# Design review: a minibinder for a YkgJ family cysteine cluster protein

A lone tryptophan sits amid the many glutamates of the binding site on this target, a YkgJ family cysteine cluster protein from Gammaproteobacteria. Every structure here is a computed model, and every outcome is a prediction drawn from those models rather than a measurement.

Target sequence: MFFQDKPIHFECTACGKCCTGNSDTHYIALSRTEADKLQAHLGISAAWFKRRYVEHLTRETWGIRMTNGQCVFLGKNNQCGIYHLRPSQCRTYPFWPELLDKEEHWQAEKKYCEGINRGKLVDIRHIRQQLQQQLDAEEQT

Starting binder, 88 residues: MMSREDLRDNVIMLAERIGRRPRRGMFQVLINQLRQVERRIREFSREDLERIAEALREMREAVRGDEEYELSLRQVAEYEERIRRVLR

Predicted structure:
Amino acid sequence: MFFQDKPIHFECTACGKCCTGNSDTHYIALSRTEADKLQAHLGISAAWFKRRYVEHLTRETWGIRMTNGQCVFLGKNNQCGIYHLRPSQCRTYPFWPELLDKEEHWQAEKKYCEGINRGKLVDIRHIRQQLQQQLDAEEQT
Amino acid sequence: MMSREDLRDNVIMLAERIGRRPRRGMFQVLINQLRQVERRIREFSREDLERIAEALREMREAVRGDEEYELSLRQVAEYEERIRRVLR
Repeated sequence: MFFQDKPIHFECTACGKCCTGNSDTHYIALSRTEADKLQAHLGISAAWFKRRYVEHLTRETWGIRMTNGQCVFLGKNNQCGIYHLRPSQCRTYPFWPELLDKEEHWQAEKKYCEGINRGKLVDIRHIRQQLQQQLDAEEQT
Repeated sequence: MMSREDLRDNVIMLAERIGRRPRRGMFQVLINQLRQVERRIREFSREDLERIAEALREMREAVRGDEEYELSLRQVAEYEERIRRVLR
């Protein structure tokens, strides 16, 4: 993977682009475990949670509902209303296998996130940790 | 954990949905479920594996040429090939 040979800079600018994609272009996967944690945090029934916050791609495959071109959890000032309970996909972003594989994929990600190539050099150990967390989450879904 | 039958059917349906309209993040779910198929490969009949492989092929053809998904399509192609090797 290219990130092992080249330094990477990243800093979230709260641009909100990851949360403001419409339902035609963005899908945020939500595991059962992640859904259970969010439901408990919100203090609502499973039925209500599924109805208001879950998109059913298939019967067994869930995502976060997108409404009016944005993630249902996007709050004011482009802040995530569930930041500390974000699904793995959102929590590990942008350190995904498909973005870290080739430099061209990393650079192309700028169209989706202002933080790409911004800020301080990211510690390579942190990158490896985030990548592993995403791979582990994928294995459990 | 999904049953063998549910996993088979869900993978096929995911491939069909992606082939119709790919969205960022869908491939991560499909690849994850293909890893589960691979780990449980002995549970699937030849017919199951043929159906899965064909659904993957059809999806890759439908999305072919889209630079956005080049890595994802390559990853799916690798899983498809491994399944087809079991069938040979």

Each candidate mutates the incumbent, the best binder so far. Mutated positions always belong to the binder.

## Helix 2 and its flanking helices

The first candidate is Gln33Tyr + Glu70Trp. Gln33, in helix 2, hydrogen bonds to target Thr61, while Glu70, in helix 4, has no stable partner. The change seems to hurt predicted binding. The tyrosine keeps the hydrogen bond and the tryptophan only grazes target Glu104, so the added bulk apparently buys little.

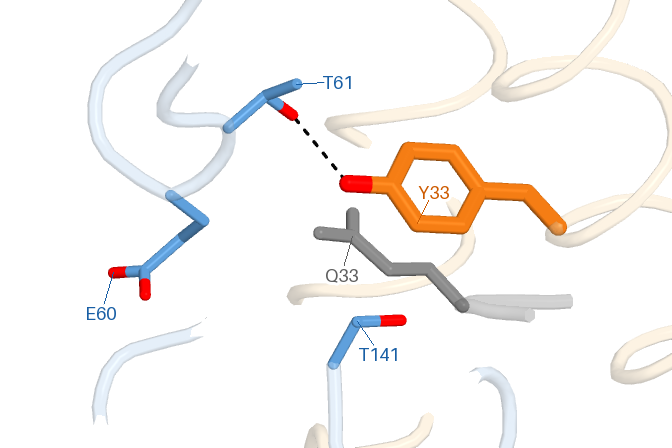
Gln33Tyr near target Glu60, Thr61 and Thr141, with the old side chain gray, the new one orange and target residues blue. The close-ups each come from a single predicted structure, whose polar contacts are dashed; only those that persist from model to model count as bonds in the text.

Arg24Val + Gln28Asn alters the start of helix 2. Arg24 pairs with target Glu109, rests on Tyr112 and makes backbone hydrogen bonds to Thr25 and Tyr27; Gln28 bonds to target Glu98. This binder is predicted to fall far short of the incumbent. It has no reliable modelled placement, so lost anchoring by Arg24 is only a plausible explanation.

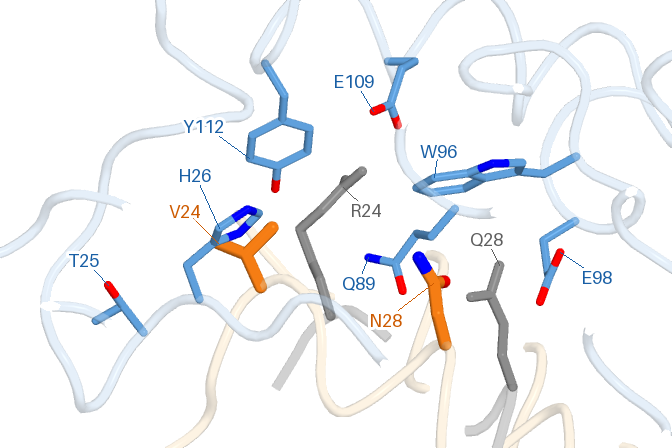
Arg24Val + Gln28Asn with target Thr25, Glu98, Glu109 and Tyr112.

In Asp6Phe + Leu71Val, the original aspartate in helix 1 forms a salt bridge with target Arg59, and the leucine in helix 4 lies against target Glu98 and His105. In a word, the prediction is worse. The phenylalanine finds no lasting partner, the valine meets target Ala108 instead, and packing around target Glu60 thins. Either mutation could be responsible.

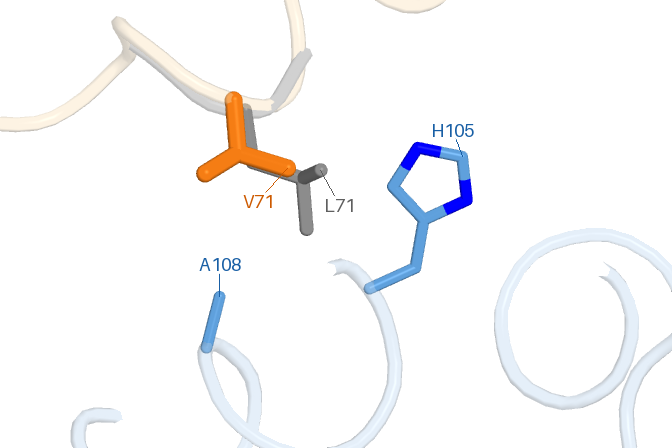
Leu71Val with target His105 and Ala108, the old binder overlaid on the new pose.

Met13Glu + Met26Tyr replaces a helix 1 methionine touching target Thr58 and a helix 2 methionine touching target Tyr27 and Leu57. The change seems to help in the model, and both mutations carry forward. Glu13 still meets target Thr58, and Tyr26 rests on target Leu57. A rigid ring may cover that leucine well, though neither mutation is tested alone.

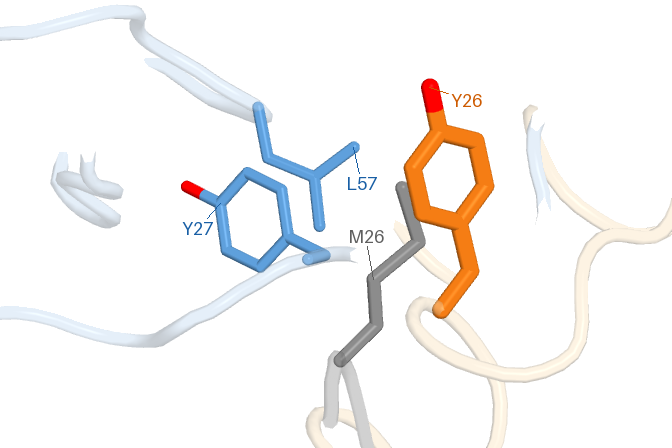
Met26Tyr with target Tyr27 and Leu57.

## Arginines along the acidic face

Next is Arg35Lys + Leu71Ala. In the incumbent, Arg35 in helix 2 bridges target Glu98 and Glu138 beside Pro97, while Leu71 contacts target Glu104 and His105. The candidate is predicted to underperform by a wide margin, and its docking is uncertain. Lysine keeps the charge but may not span the carboxylates as arginine's broad tip does; alanine probably sacrifices packing.

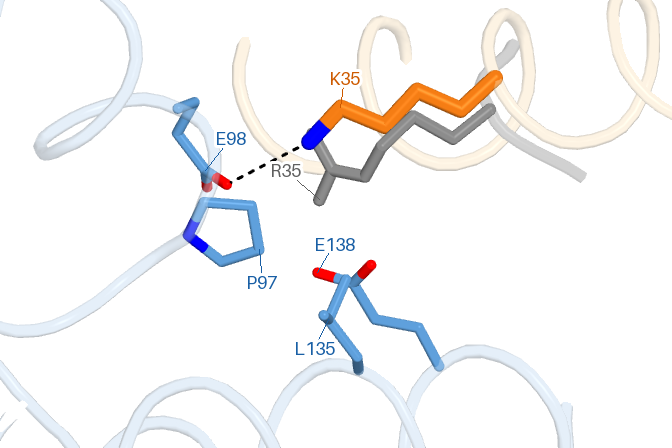
Arg35Lys with target Pro97, Glu98 and Glu138.

Arg24Leu + Glu68Gln changes the arginine paired with target Glu109 and a loop glutamate that brushes target Tyr112. The computed verdict is much worse. Leucine preserves packing against target Thr25 and Tyr112 but cannot form the salt bridge, and the glutamine has no steady partner. This suggests that position 24 needs charge as well as bulk.

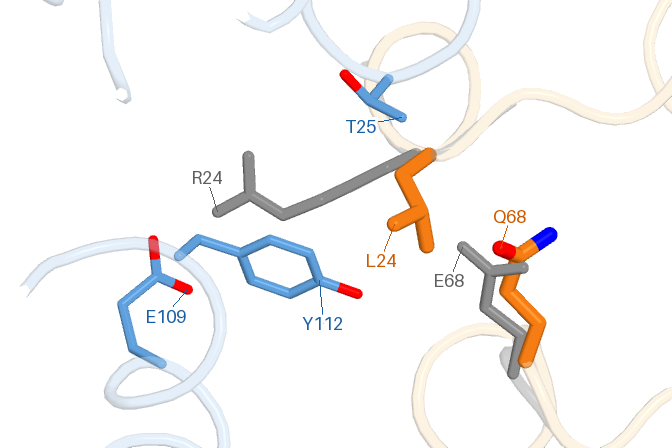
Arg24Leu + Glu68Gln with target Thr25, Glu109 and Tyr112.

Arg17Asp + Arg39His replaces a helix 1 arginine bonded to the backbone of target Leu57 and a helix 2 arginine paired with target Glu139. The change appears to hurt predicted binding badly. Neither replacement holds a contact, probably because both are shorter and neither offers a dependable positive charge to this acidic surface.

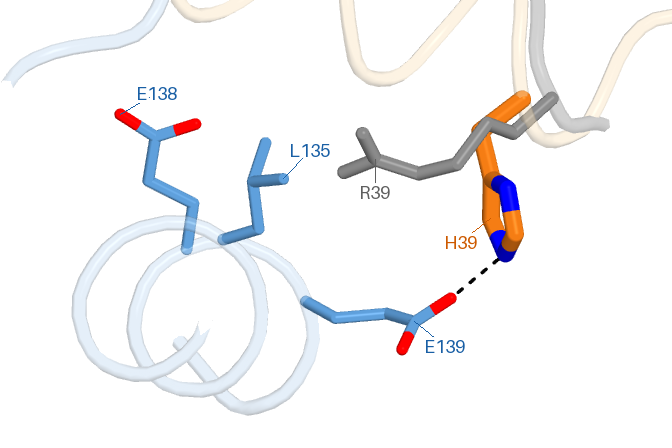
Arg39His with target Leu135, Glu138 and Glu139.

## Around target Trp96 and the rim

Gln28Arg + Glu68Lys starts from a glutamine that now bonds to target Gln89 and leans on Trp96, and the glutamate skimming target Tyr112. This binder is predicted to perform about like the incumbent, which stays. Arg28 adds a salt bridge to target Glu98. Lys68 pairs with target Asp24 as binder Arg23 lets go of it, so gains and losses may cancel.

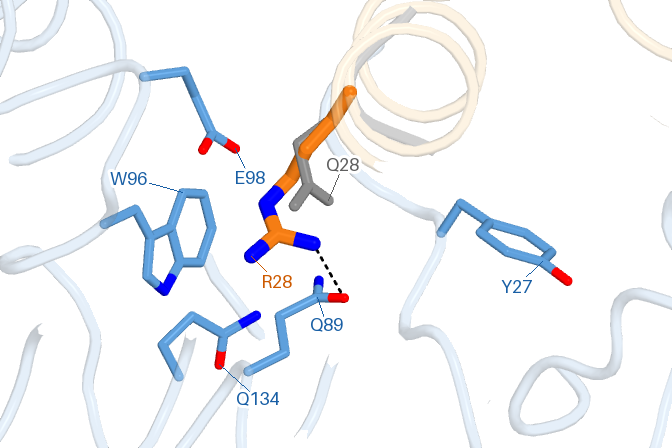
Gln28Arg with target Gln89, Trp96 and Glu98.

Asp6Ser + Glu78Gln neutralizes acids in helices 1 and 4, paired respectively with target Arg59 and Lys102. Summed up, the prediction is worse. The serine only brushes target Glu60 and the glutamine target Lys102, suggesting that at least one of those charge pairs is useful here.

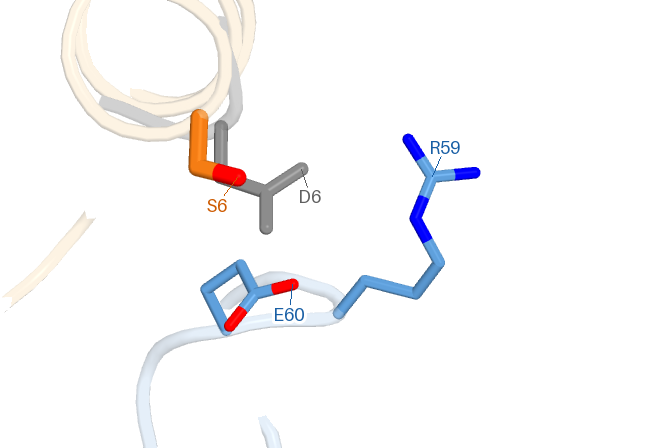
Asp6Ser with target Arg59 and Glu60.

Gln28Asn + Arg74Tyr changes the glutamine against target Gln89 and Trp96, and a helix 4 arginine paired with target Glu104. The change seems to weaken modelled binding. The asparagine scarcely reaches target Trp96, and the tyrosine hydrogen bonds to target Lys102. Shorter reach or the missing salt bridge could explain the decline.

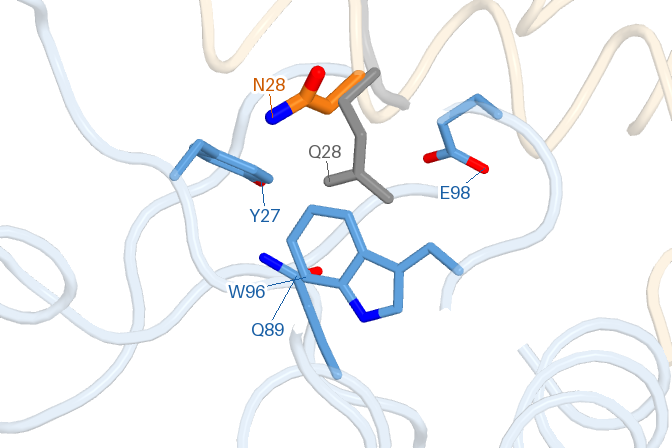
Gln28Asn with target Gln89, Trp96 and Glu98.

Asp9Glu + Gly25Arg involves lightly engaged positions: Asp9 in helix 1 near target Arg59, and Gly25 in helix 2 near target Thr25 and Tyr27. This binder is expected to underperform the incumbent. Glu9 remains marginal, while Arg25 pairs with target Glu55 and lies along Ser23, His26 and Tyr27. Binder Asp6 loses its salt bridge, but the contacts do not clearly explain the result.

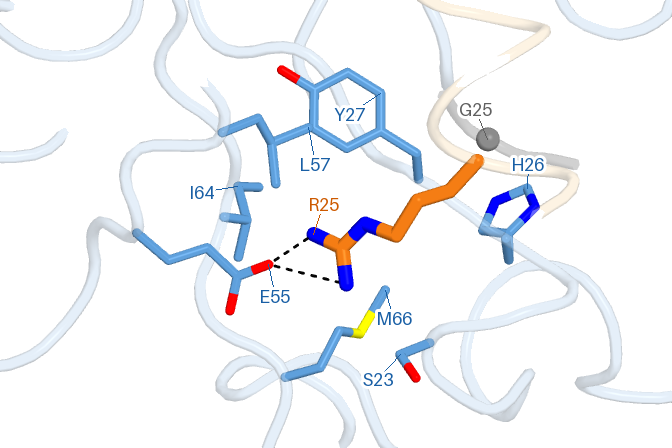
Gly25Arg with target Ser23, His26, Tyr27 and Glu55.

## The target's C-terminus and Ser23 loop

In Gln36Arg + Glu68Asp, the original helix 2 glutamine bonds to the backbone of target Glu138, and the glutamate grazes target Tyr112. In a word, the prediction is better, and this becomes the incumbent. Arg36 reaches the backbone of target Glu139 and Thr141, while Asp68 only skims target Lys111. A long cation plausibly suits this acidic terminus, though its effect is not isolated. The gain comes despite binder Asp6 losing its salt bridge.

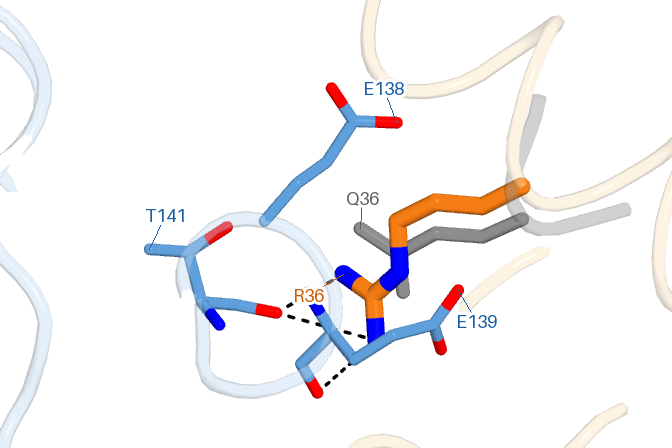
Gln36Arg with target Glu138, Glu139 and Thr141.

Arg23His + Arg36Tyr replaces that new arginine at the target's terminus and a loop arginine that touches target Ser23 and pairs with Asp24. The change seems to hurt greatly in the model. Both rings make backbone hydrogen bonds, but the salt bridge goes, and binder Arg24 and Gly25 lose hydrogen bonds to the target loop. Reduced positive charge may also matter.

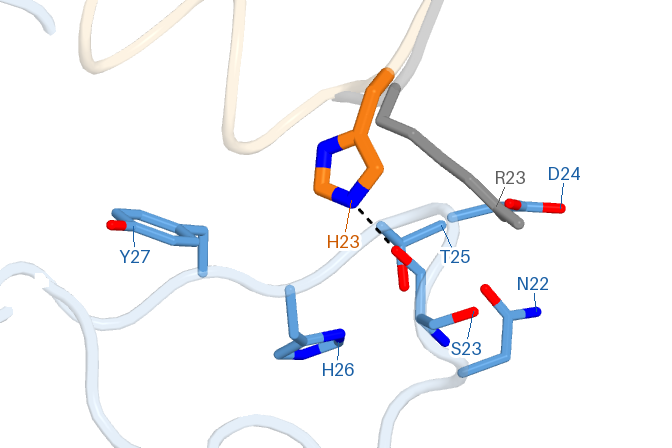
Arg23His with target Ser23, Asp24, Thr25 and His26.

Asn32Tyr + Arg35Leu alters the middle of helix 2, where Asn32 touches target Glu138 and Arg35 bridges target Glu98 and Glu138. The candidate is predicted to trail the incumbent by far. The tyrosine bonds to target Glu98 and Gln134, but the leucine keeps only target Pro97. The new contacts apparently cannot replace the salt bridges.

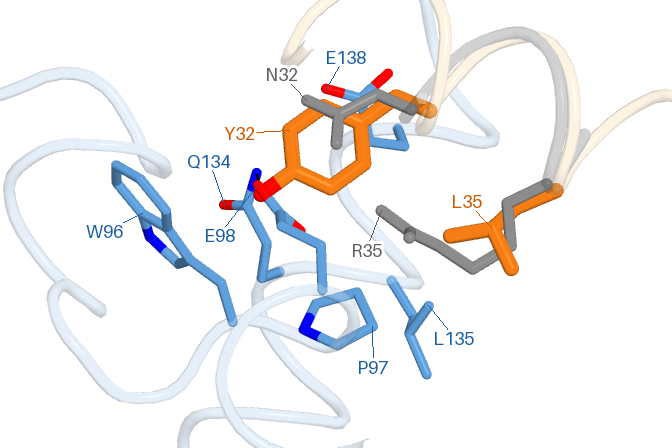
Asn32Tyr + Arg35Leu with target Pro97, Glu98, Gln134 and Glu138.

Gln28Ile + Arg36Gln replaces a glutamine now bonded to the backbone of target Tyr27, beside His26 and Trp96, and reverts the arginine holding target Glu139 and Thr141. The computed verdict is worse. The isoleucine rests on target Trp96 and the glutamine on target Glu138, neither with a hydrogen bond, which may account for the drop.

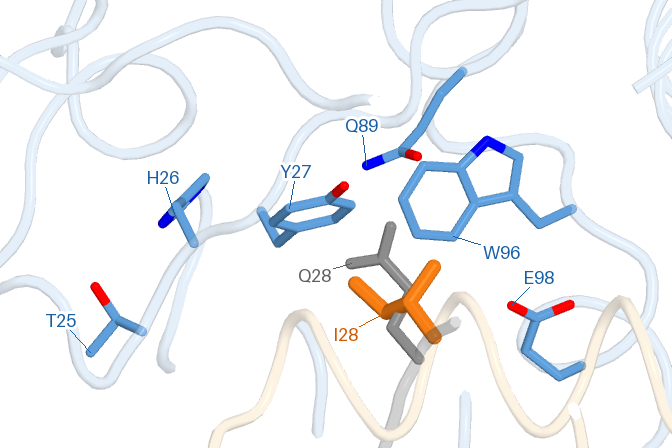
Gln28Ile with target His26, Tyr27 and Trp96.

Arg23Thr + Arg35Asn exchanges the arginine paired with target Asp24 and the one spanning target Glu98 and Glu138. The change looks very damaging to predicted binding. The threonine bonds to the backbone of target Ser23, while the asparagine hardly reaches target Pro97 and Glu98. Short neutral groups seem poor substitutes among these acids.

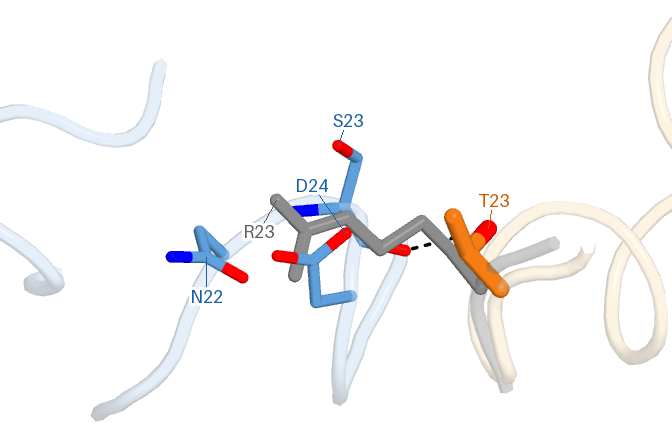
Arg23Thr with target Asn22, Ser23 and Asp24.

## Helices 2 and 4 around target Glu98

Asn32Arg + Gln75Arg changes the asparagine against target Glu138 and a helix 4 glutamine against target His105. This binder is predicted to outperform the incumbent and replaces it. Arg32 pairs with target Glu98 and bonds to Gln89; Arg75 pairs with target Asp101 and bonds to the Glu98 backbone. Both add complementary charge while keeping their earlier packing, so either may drive the gain.

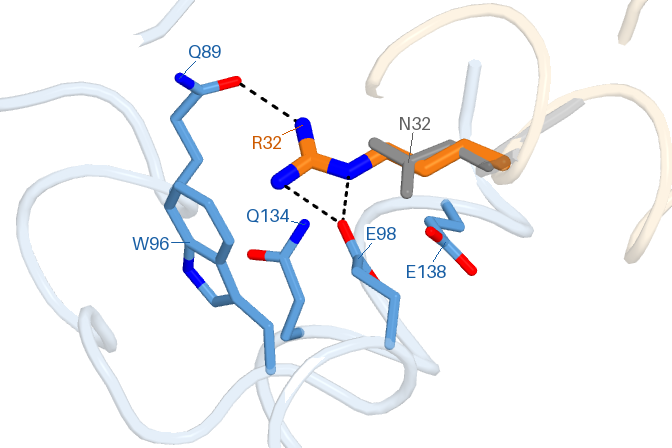
Asn32Arg with target Gln89, Glu98 and Glu138.

Gln28Arg + Leu71Lys replaces a glutamine now only loosely touching target Trp96 and its surroundings, and the leucine on target Glu104 and His105. In short, the prediction is far worse. The arginine lies on target Trp96, and the lysine merely grazes target Ala108. Gln28Arg appears in an earlier neutral pair, which casts suspicion on losing Leu71, although crowding among the added arginines is also possible.

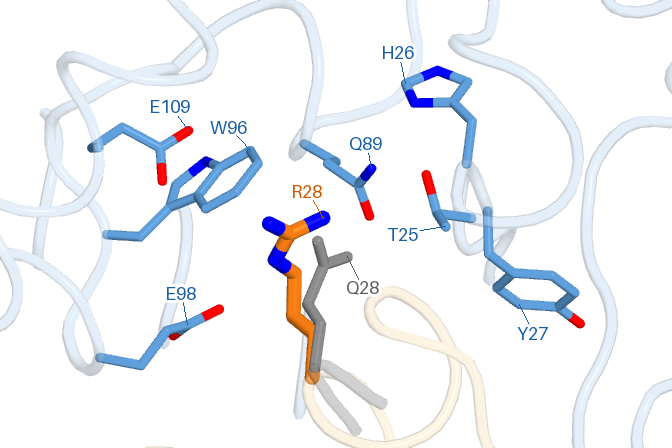
Gln28Arg with target Tyr27, Trp96 and Glu98.

## The whole interface

The best design carries Met13Glu + Met26Tyr + Asn32Arg + Gln36Arg + Glu68Asp + Gln75Arg. Its interface is confidently modelled, and it is predicted to bind far better than the starting binder.

Final sequence: MMSREDLRDNVIELAERIGRRPRRGYFQVLIRQLRRVERRIREFSREDLERIAEALREMREAVRGDEDYELSLRRVAEYEERIRRVLR

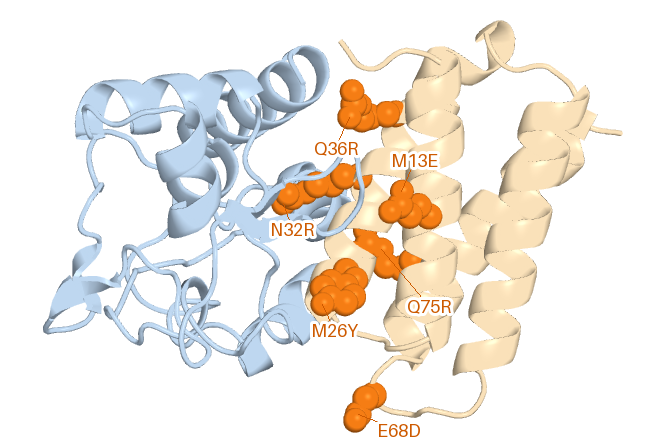
The final complex, with the target pale blue, the binder pale orange and side chains that differ from the start as orange spheres.

The predictions favor long, positive side chains facing the target's acids. Binder Arg23, Arg24 and Arg35 have the strongest support, meeting target Asp24, Glu109 and the Glu98/Glu138 pair respectively: every candidate replacing one fares far worse. Arginine also appears suitable at binder positions 32 and 75 around target Glu98, at 36 and 39 by the target's terminus, and at 17 against the backbone of target Leu57.

The models also favor keeping binder Leu14, Tyr26 and Val29 over target Leu57, and binder Leu71 against target His105. Because mutations come in pairs, these assignments remain inferences. They argue against shortening or neutralizing the arginines, trading salt bridges for bulk, or adding positive charge indiscriminately, particularly at binder positions 25 and 71.